The target was a BadM/Rrf2 family transcriptional regulator from Rhizobiaceae.

Target sequence: MEWTIHCCVTLAALPRSEFLSTRELAELYGLPKEYLSKAMQALSRARLLDKAMGPTGGYRLARPDSDINVLDIVEAIEGRAPLFTGTGLGRRSNERSDEGPDCPLNQVMMRADEAWRKVMREVTIKDLRLSAENKGQGS

Starting nanobody, numbered sequentially along its chain: EVQLVESGGGLVQPGRSLTLSCAASGSSFRVFPMGWYRQAPGKQRELVAAIEIGGTNYADSVKGRFTISRDNAKNSIYLQMNSLRPEDTALYYCARIDPGPPPTTYWGQGTQVTVSS

Folding the sequences together gives this model.
């Protein structure tokens, strides 16, 4: 996850006519190319990246870095399901009629998920890029 | 394997110019942040200039006098040093920064610049 966000920040710094390949991104961050390739494909399917073919091809941001927040990236990779997934307790939609079973731990986890998503939604790729560039930005 | 080879150092008089070169080996040259650092006798190594996809950055002491540039076709970076001063005397190192994890910096062996009358 964190690597995918770093890759998006790197792509945001590209001139609009340029692309970076999965190989170049994997080498830059010392990542397994196989894992990064899956992440880049997921971002492309979510329309967060443009893909170009050929020897100078690769990926770039599909939209301005001010229009992509961290939550967009997380959801493209992980899906929209709550963070506390795979246990089966909170994912049984048919059992969530009203108050449902009394599960205080699930309620705590859902509040944590909502808080976490709120934070991620407020941060754009542009914000992260400008924080990393602080030296080159005039004020 | 990353190899960095600096050249272009020498003895010059104050007010003159030099150009340093650094040739890098390895693939994907254009994506890696690179820079020039210097170390004067008895002092810590300090950043002089850096170049990355997002732009360039300079130490305050060299702004307006030094210019970093990159030639991706030659896998090289350059430092144009104008209006040299005695305080610019140092061993100048080329560096490549791999952001990690873990963060790693690769160094060349350095090229000496001496500014004296």
């Amino acid at each position: 996850m964190e690597w995918t966000i770093h890759c998006c920040v790197t792509l945001a710094a590209l001139p609009r006519s340029e692309f970076l390949s999965t190989r170049e991104l994997a080498e830059l961050y010392g990542l397994p190319k196989e894992y990064l390739s899956k992440a880049m494909q997921a971002l492309s399917r979510a329309r967060l990246l443009d893909k170009a073919m050929g020897p100078t091809g690769g990926y770039r941001l599909a939209r301005p870095d001010s229009d992509i927040n961290v939550l967009d990236i997380v959801e493209a990779i992980e899906g929209r399901a709550p963070l506390f997934t795979g246990t089966g307790l909170g994912r049984r939609s048919n059992e969530r009629s009203d108050e449902g079973p009394d599960c205080p731990l699930n309620q705590v986890m859902m509040r944590a998920d909502e808080a976490w998503r709120k934070v991620m939604r407020e941060v754009t790729i542009k914000d992260l890029r400008l924080s990393a560039e602080n030296k080159g930005q005039g004020s | 394997e990353v190899q960095l080879v600096e050249s272009g150092g020498g003895l010059v008089q104050p007010g003159r110019s030099l150009t340093l070169s650094c040739a890098a080996s390895g693939s994907s040259f254009r994506v890696f942040p690179m820079g020039w650092y210097r170390q004067a006798p008895g002092k810590q190594r300090e950043l002089v200039a850096a170049i990355e996809i997002g732009g360039t950055n300079y130490a305050d002491s060299v702004k307006g006098r030094f210019t970093i540039s990159r030639d991706n076709a030659k896998n090289s970076i350059y430092l144009q040093m104008n209006s040299l001063r005695p305080e610019d005397t140092a061993l100048y190192y080329c560096a490549r920064i791999d952001p990690g994890p873990p963060p790693t910096t690769y160094w060349g062996q350095g090229t000496q610049v001496t500014v004296s009358s």

All structures and binding effects here were computed rather than measured, so experiments might show something different.

The first step, V31I in CDR1, gave a poorer predicted binder than the starting design. The nanobody's Val31 had rested against Leu20, Glu24 and Leu28 of the target. Isoleucine is only one carbon larger, yet the variant could not be placed on the target with confidence, which suggested little spare room at this spot. The starting design remained the parent sequence, on which the next replacement was made.

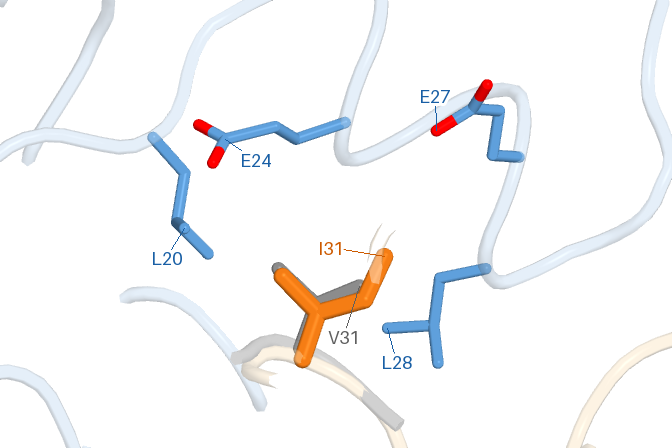
V31I is shown near target Leu20, Glu24, Glu27 and Leu28, with the old side chain in gray, the new one in orange and the target's residues in blue. In every panel, a dashed line is a polar contact in that particular model; the text follows the consensus of the predictions, so the two can differ.

With S28R, predicted affinity fell sharply. In the parent sequence, Ser28 of CDR1 lay against target Glu24 and hydrogen-bonded to target Glu27. Arginine might seem a natural partner for two glutamates, but no reliable binding mode emerged. A small hydroxyl at close range probably suited this site better than a long, charged side chain.

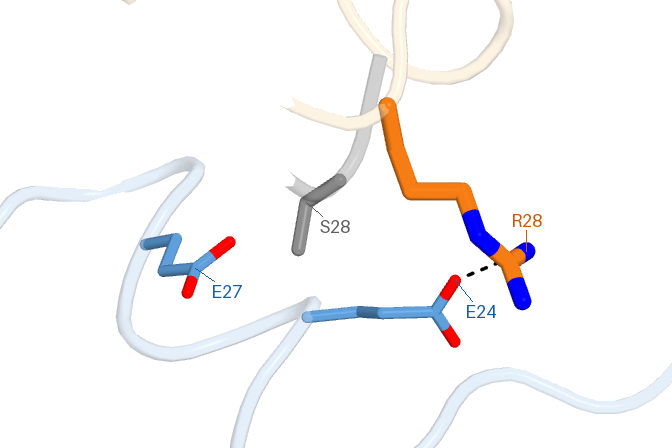
S28R is shown beside target Glu24 and Glu27.

The replacement R30S scored far below the parent sequence. Arg30 of CDR1 had formed salt bridges with target Glu18 and Glu24 and a hydrogen bond to the backbone of target Phe19. Serine has neither the charge nor the reach to span those partners, and losing them likely explained why the variant had no dependable fit.

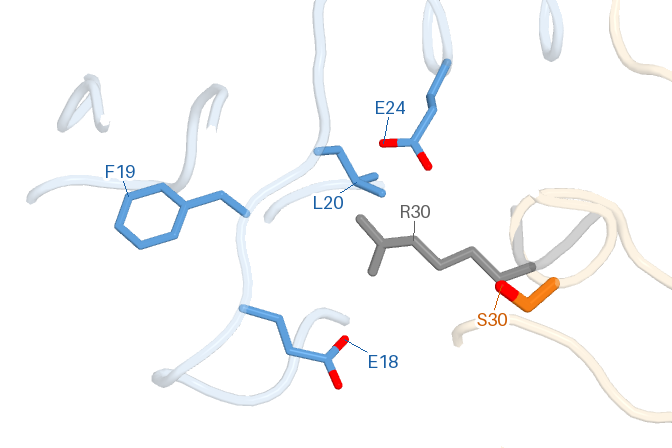
R30S is laid onto the earlier design's pose, with target Glu18, Phe19, Leu20 and Glu24.

At the same position, R30W also ranked far worse, and its placement was uncertain. Tryptophan is large and can donate a hydrogen bond, but it cannot form salt bridges with the target's glutamates. Since both a small and a large neutral residue did badly, the value of the nanobody's Arg30 appeared to lie in a positive charge at the end of a flexible chain.

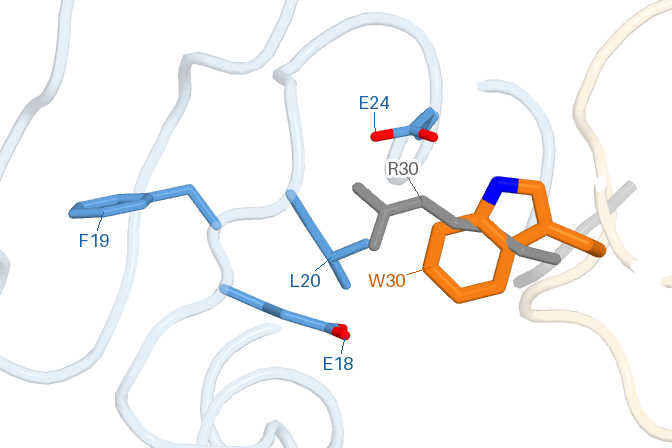
R30W is overlaid on the earlier design's pose, near target Glu18, Phe19, Leu20 and Glu24.

Predicted binding was much weaker after F32Y. The ring of Phe32 in CDR1 had leaned on target Glu27 and Leu28, whereas the tyrosine variant gave no trustworthy complex. Tyrosine adds only a hydroxyl, which may have been hard to accommodate there, since a polar group is costly to bury without a well-placed partner.

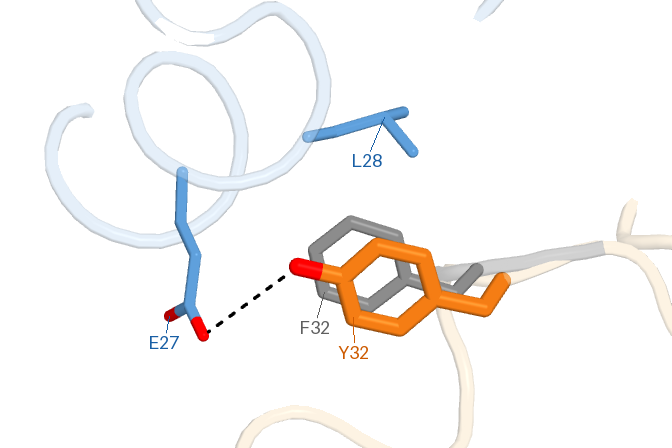
F32Y appears with target Glu27 and Leu28.

Next came V31H, a far poorer predicted binder than the parent sequence. Valine's contacts with target Leu20, Glu24 and Leu28 gave way to a model too uncertain to interpret. Histidine is both larger and more polar than valine. Taken with the isoleucine result, this pointed to a preference for a compact hydrophobic side chain beside the two target leucines.

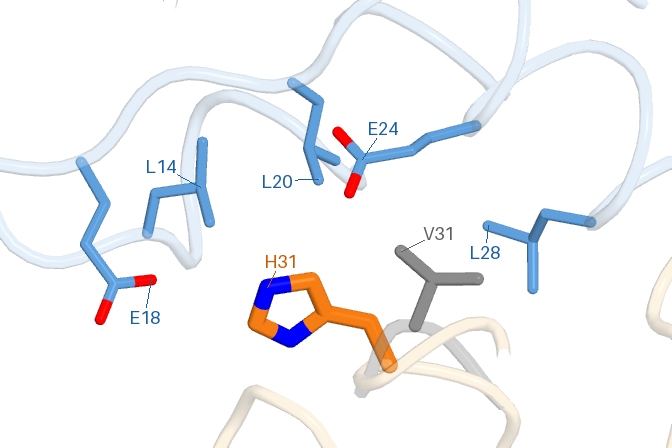
V31H is shown among target Leu14, Glu18, Leu20, Glu24 and Leu28.

Pairing F32Y with T104S produced a design that scored below the parent sequence. The nanobody again lacked the phenylalanine that had met target Glu27 and Leu28, and its position could not be established. The drop was smaller than with F32Y alone, but Thr104 of CDR3 had made no lasting contact with the target, so the contacts did not explain the difference.

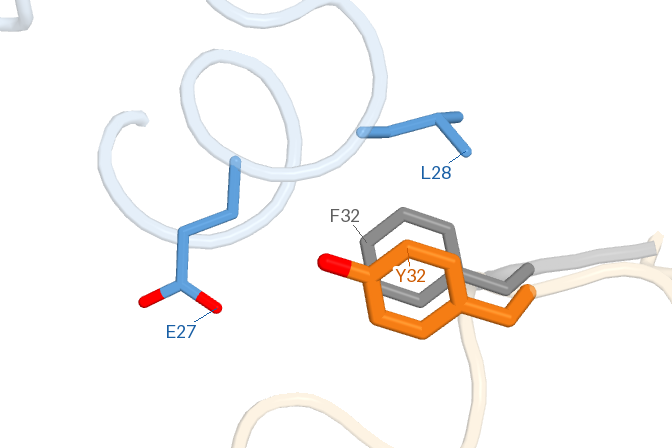
The F32Y replacement of this pair is shown with target Glu27 and Leu28.

F32N made predicted affinity fall steeply. Asparagine put a short polar amide where an aromatic ring had covered target Glu27 and Leu28, and no convincing arrangement of the two proteins resulted. The site likely depended on broad nonpolar contact, which a leucine and the carbon stem of a glutamate can both offer to a ring.

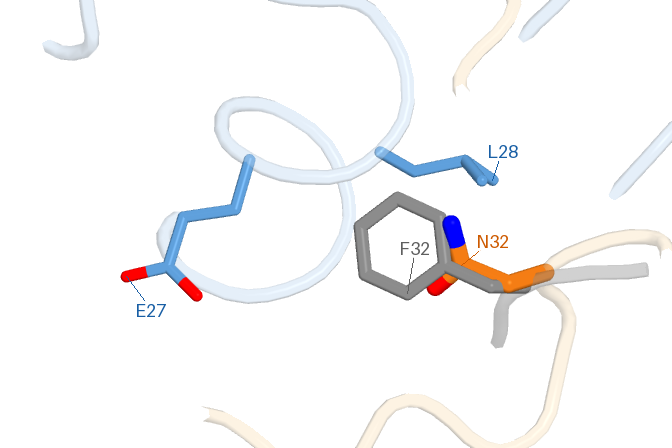
F32N is drawn next to target Glu27 and Leu28.

A step combining S27L and F32W ranked worse than the parent sequence, which was still the starting design. Leucine could not supply the hydrogen bond from the nanobody's Ser27 to target Glu27, while tryptophan enlarged the ring that had sat on target Glu27 and Leu28. Either change could have been responsible, and the modelled complex was too uncertain to separate them.

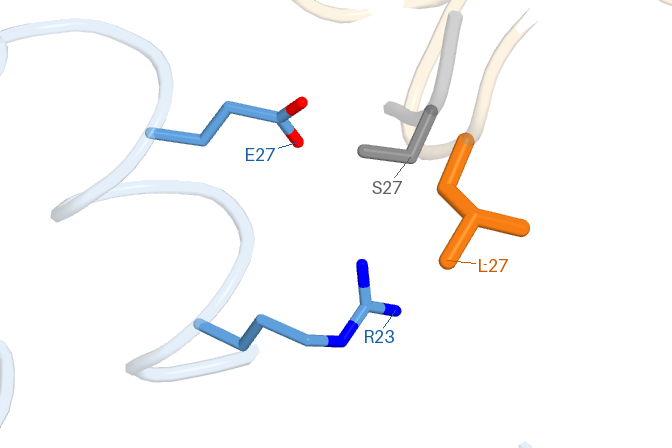
S27L is shown with target Arg23 and Glu27.

With D98N in CDR3, predicted affinity rose. Neither the old aspartate nor the new asparagine held a consistent contact with the target, so direct interactions did not account for the gain. The replacement removed a negative charge while keeping nearly the same shape, which may have altered the loop's conformation or eased its approach to a glutamate-rich surface. D98N was carried forward into the parent sequence.

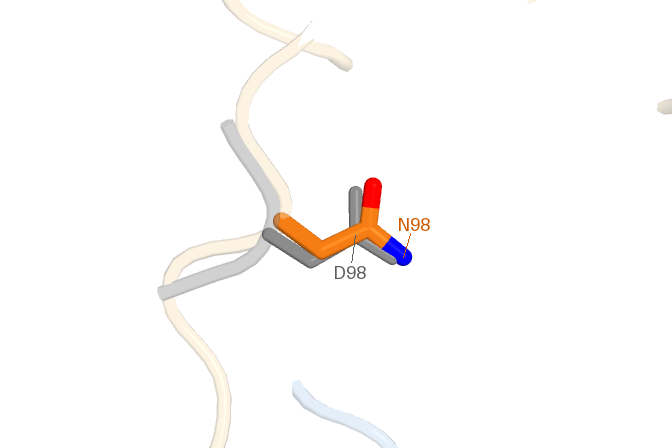
D98N is shown with no target residue close enough to be drawn.

The replacements I97D and P103D together left predicted binding about the same. Neither CDR3 position engaged the target steadily before or after the change. Two added negative charges brought no clear penalty, which argued against overall charge alone as the explanation for the previous step. The parent sequence kept Ile97 and Pro103.

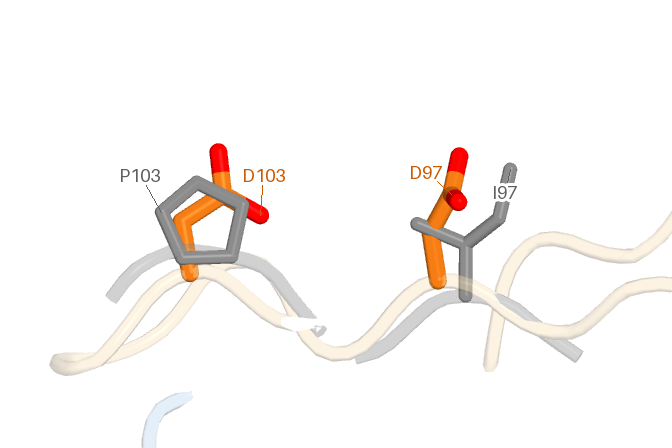
I97D and P103D are shown with no target residue near enough to appear.

Introducing G55R and P102E gave a better predicted binder. Gly55 of CDR2 had made no regular contact, but the arginine lay along target Glu133 and hydrogen-bonded to its backbone, adding an attachment outside the patch held by CDR1. Position 102 of CDR3 had no stable partner as either proline or glutamate. The contacts made arginine the more plausible contributor, although neither replacement was tested alone. Both joined D98N in the parent sequence.

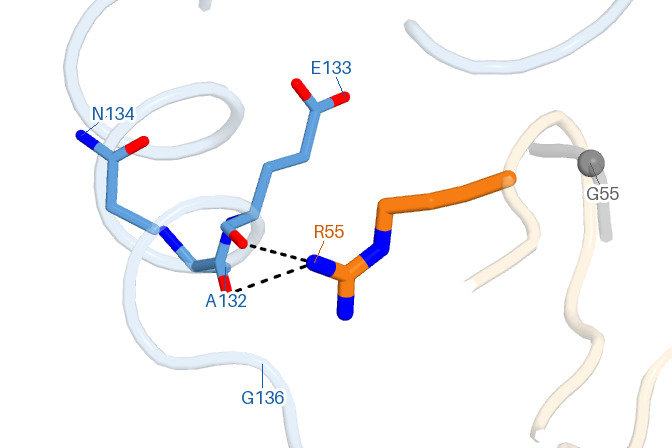
G55R is shown near target Ala132, Glu133, Asn134 and Gly136.

G54W with R55N scored far below this new parent sequence. In CDR2, Gly54 had only grazed target Ala13, and tryptophan made fuller contact with target Ala13 and Pro15. However, Asn55 lost the backbone hydrogen bond and scarcely reached target Glu133, while the nanobody's Ile53 came away from target Leu14 and Leu20. The pair seemed to have shifted the loop, gaining one patch of contact at the expense of more useful ones.

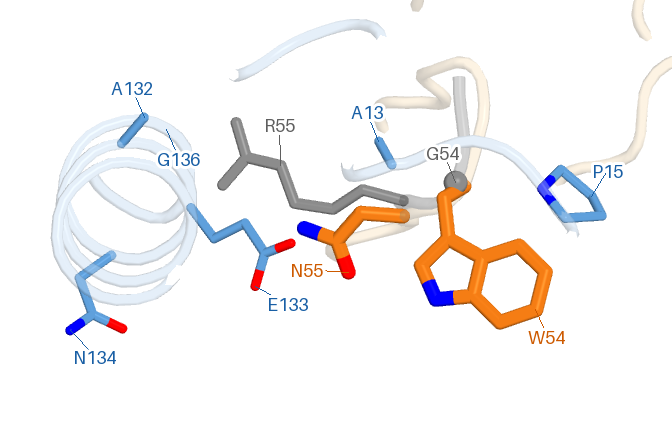
G54W and R55N appear with target Ala13, Pro15, Ala132, Glu133, Asn134 and Gly136.

When N98W and P101F were made together, predicted binding became much weaker. By this point, Asn98 of the parent sequence brushed target Leu28, and its Pro101 sat against target Trp3. The variant had no well-defined position on the target. Two bulky aromatics may have crowded CDR3, or the loop may have needed proline's rigidity, but this step could not distinguish between those causes.

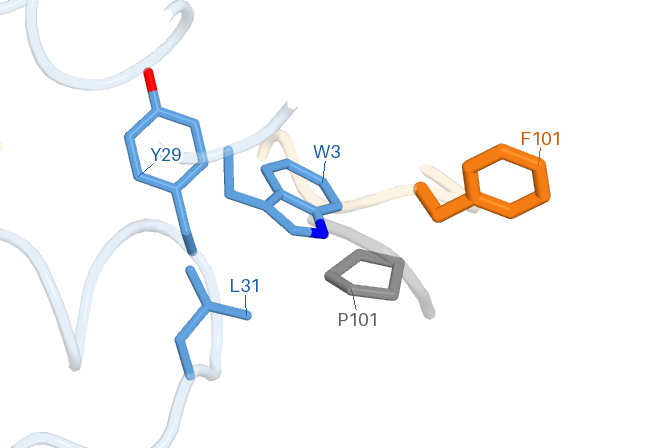
P101F is shown with target Trp3, Tyr29 and Leu31.

The combination of V31I and R55V ranked far worse than the parent sequence. The nanobody's Ile31 still met target Glu24 and Leu28 but lacked valine's contact with Leu20, and nearby Ser28 no longer rested on target Glu24. In CDR2, Val55 touched target Glu133 without the backbone hydrogen bond. V31I had already lowered predicted affinity on its own, and the missing bond may have added to the cost.

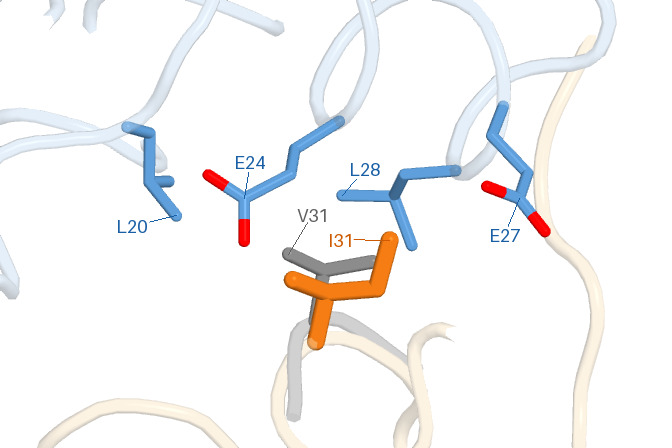
The V31I replacement of this pair is shown near target Leu20, Glu24, Glu27 and Leu28.

Predicted affinity fell a long way with G54W and G100T. Both nanobody glycines had made only glancing contacts, Gly54 with target Ala13 and Gly100 with target Trp3 and Tyr29, and the variant could not be positioned reliably. Glycine fits tight spaces and allows turns that other residues resist, so either might have been needed for that reason. Both designs containing Trp54 fared badly, though each carried a second replacement.

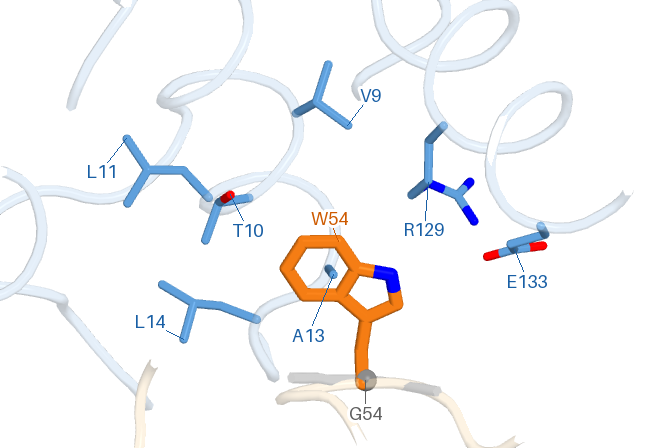
G54W is laid onto the earlier design's pose, among target residues including Thr10, Ala13, Leu14, Arg129 and Glu133.

The replacement I53L gave a poorer predicted binder. Ile53 of CDR2 had nestled against target Ala13, Leu14 and Leu20, while leucine retained only the contact with Ala13. The two side chains have the same size and similar hydrophobicity, so the position of the branch probably determined how well each fitted this nonpolar patch. Isoleucine was kept.

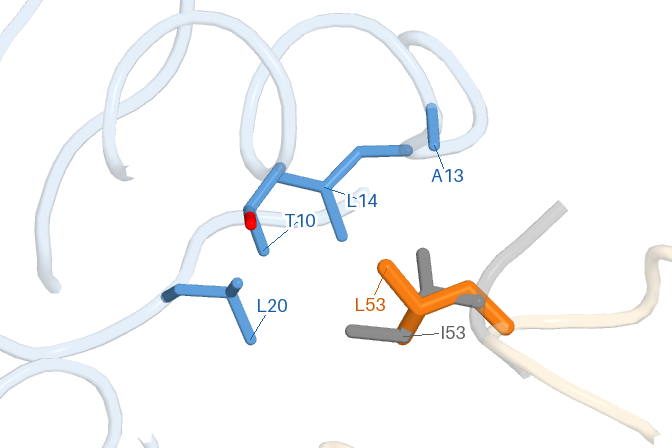
I53L is shown with target Thr10, Ala13, Leu14 and Leu20.

The best design overall carried G55R, D98N and P102E. It ranked far better than the starting nanobody, and its interface was predicted with moderate confidence.

Final sequence: EVQLVESGGGLVQPGRSLTLSCAASGSSFRVFPMGWYRQAPGKQRELVAAIEIGRTNYADSVKGRFTISRDNAKNSIYLQMNSLRPEDTALYYCARINPGPEPTTYWGQGTQVTVSS

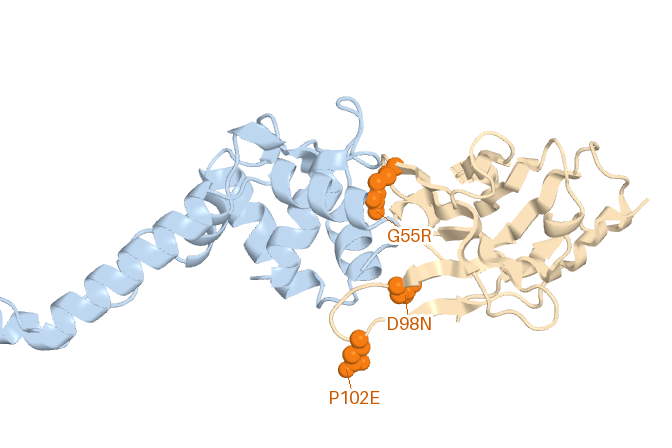
The whole final complex is shown with the target in pale blue, the binder in pale orange and the side chains that differ from the start as orange spheres.

The predictions favored a binder whose CDR1 matched the target's mixture of glutamates and leucines. Small hydroxyl side chains at Ser27 and Ser28 hydrogen-bonded to target Glu27, and the long, positive Arg30 linked target Glu18, Glu24 and the backbone of Phe19. Beside them, a compact Val31 covered target Leu20, Glu24 and Leu28, and the plain aromatic ring of Phe32 covered target Glu27 and Leu28.

In CDR2, the predictions favored the branched shape of Ile53 against target Ala13, Leu14 and Leu20, a glycine at position 54, and an arginine at 55 that reached the backbone of target Glu133. The nanobody's Asn57, which was never varied, added a hydrogen bond to the backbone of target Gly136. In CDR3, Pro99 offered a nonpolar surface to target Leu28 and Tyr29, as did Pro101 to target Trp3, and neutral asparagine was preferred to aspartate at position 98.

The changes to avoid, according to these models, were removing the charge at binder position 30, enlarging positions 28 or 31, and making position 32 more polar. Large aromatics at 54, 98 and 101 also looked unfavorable, though they were tried only in paired replacements. Even conservative changes at Val31, Phe32 and Ile53 weakened predicted binding, and the gains came from positions that had started without a firm hold on the target.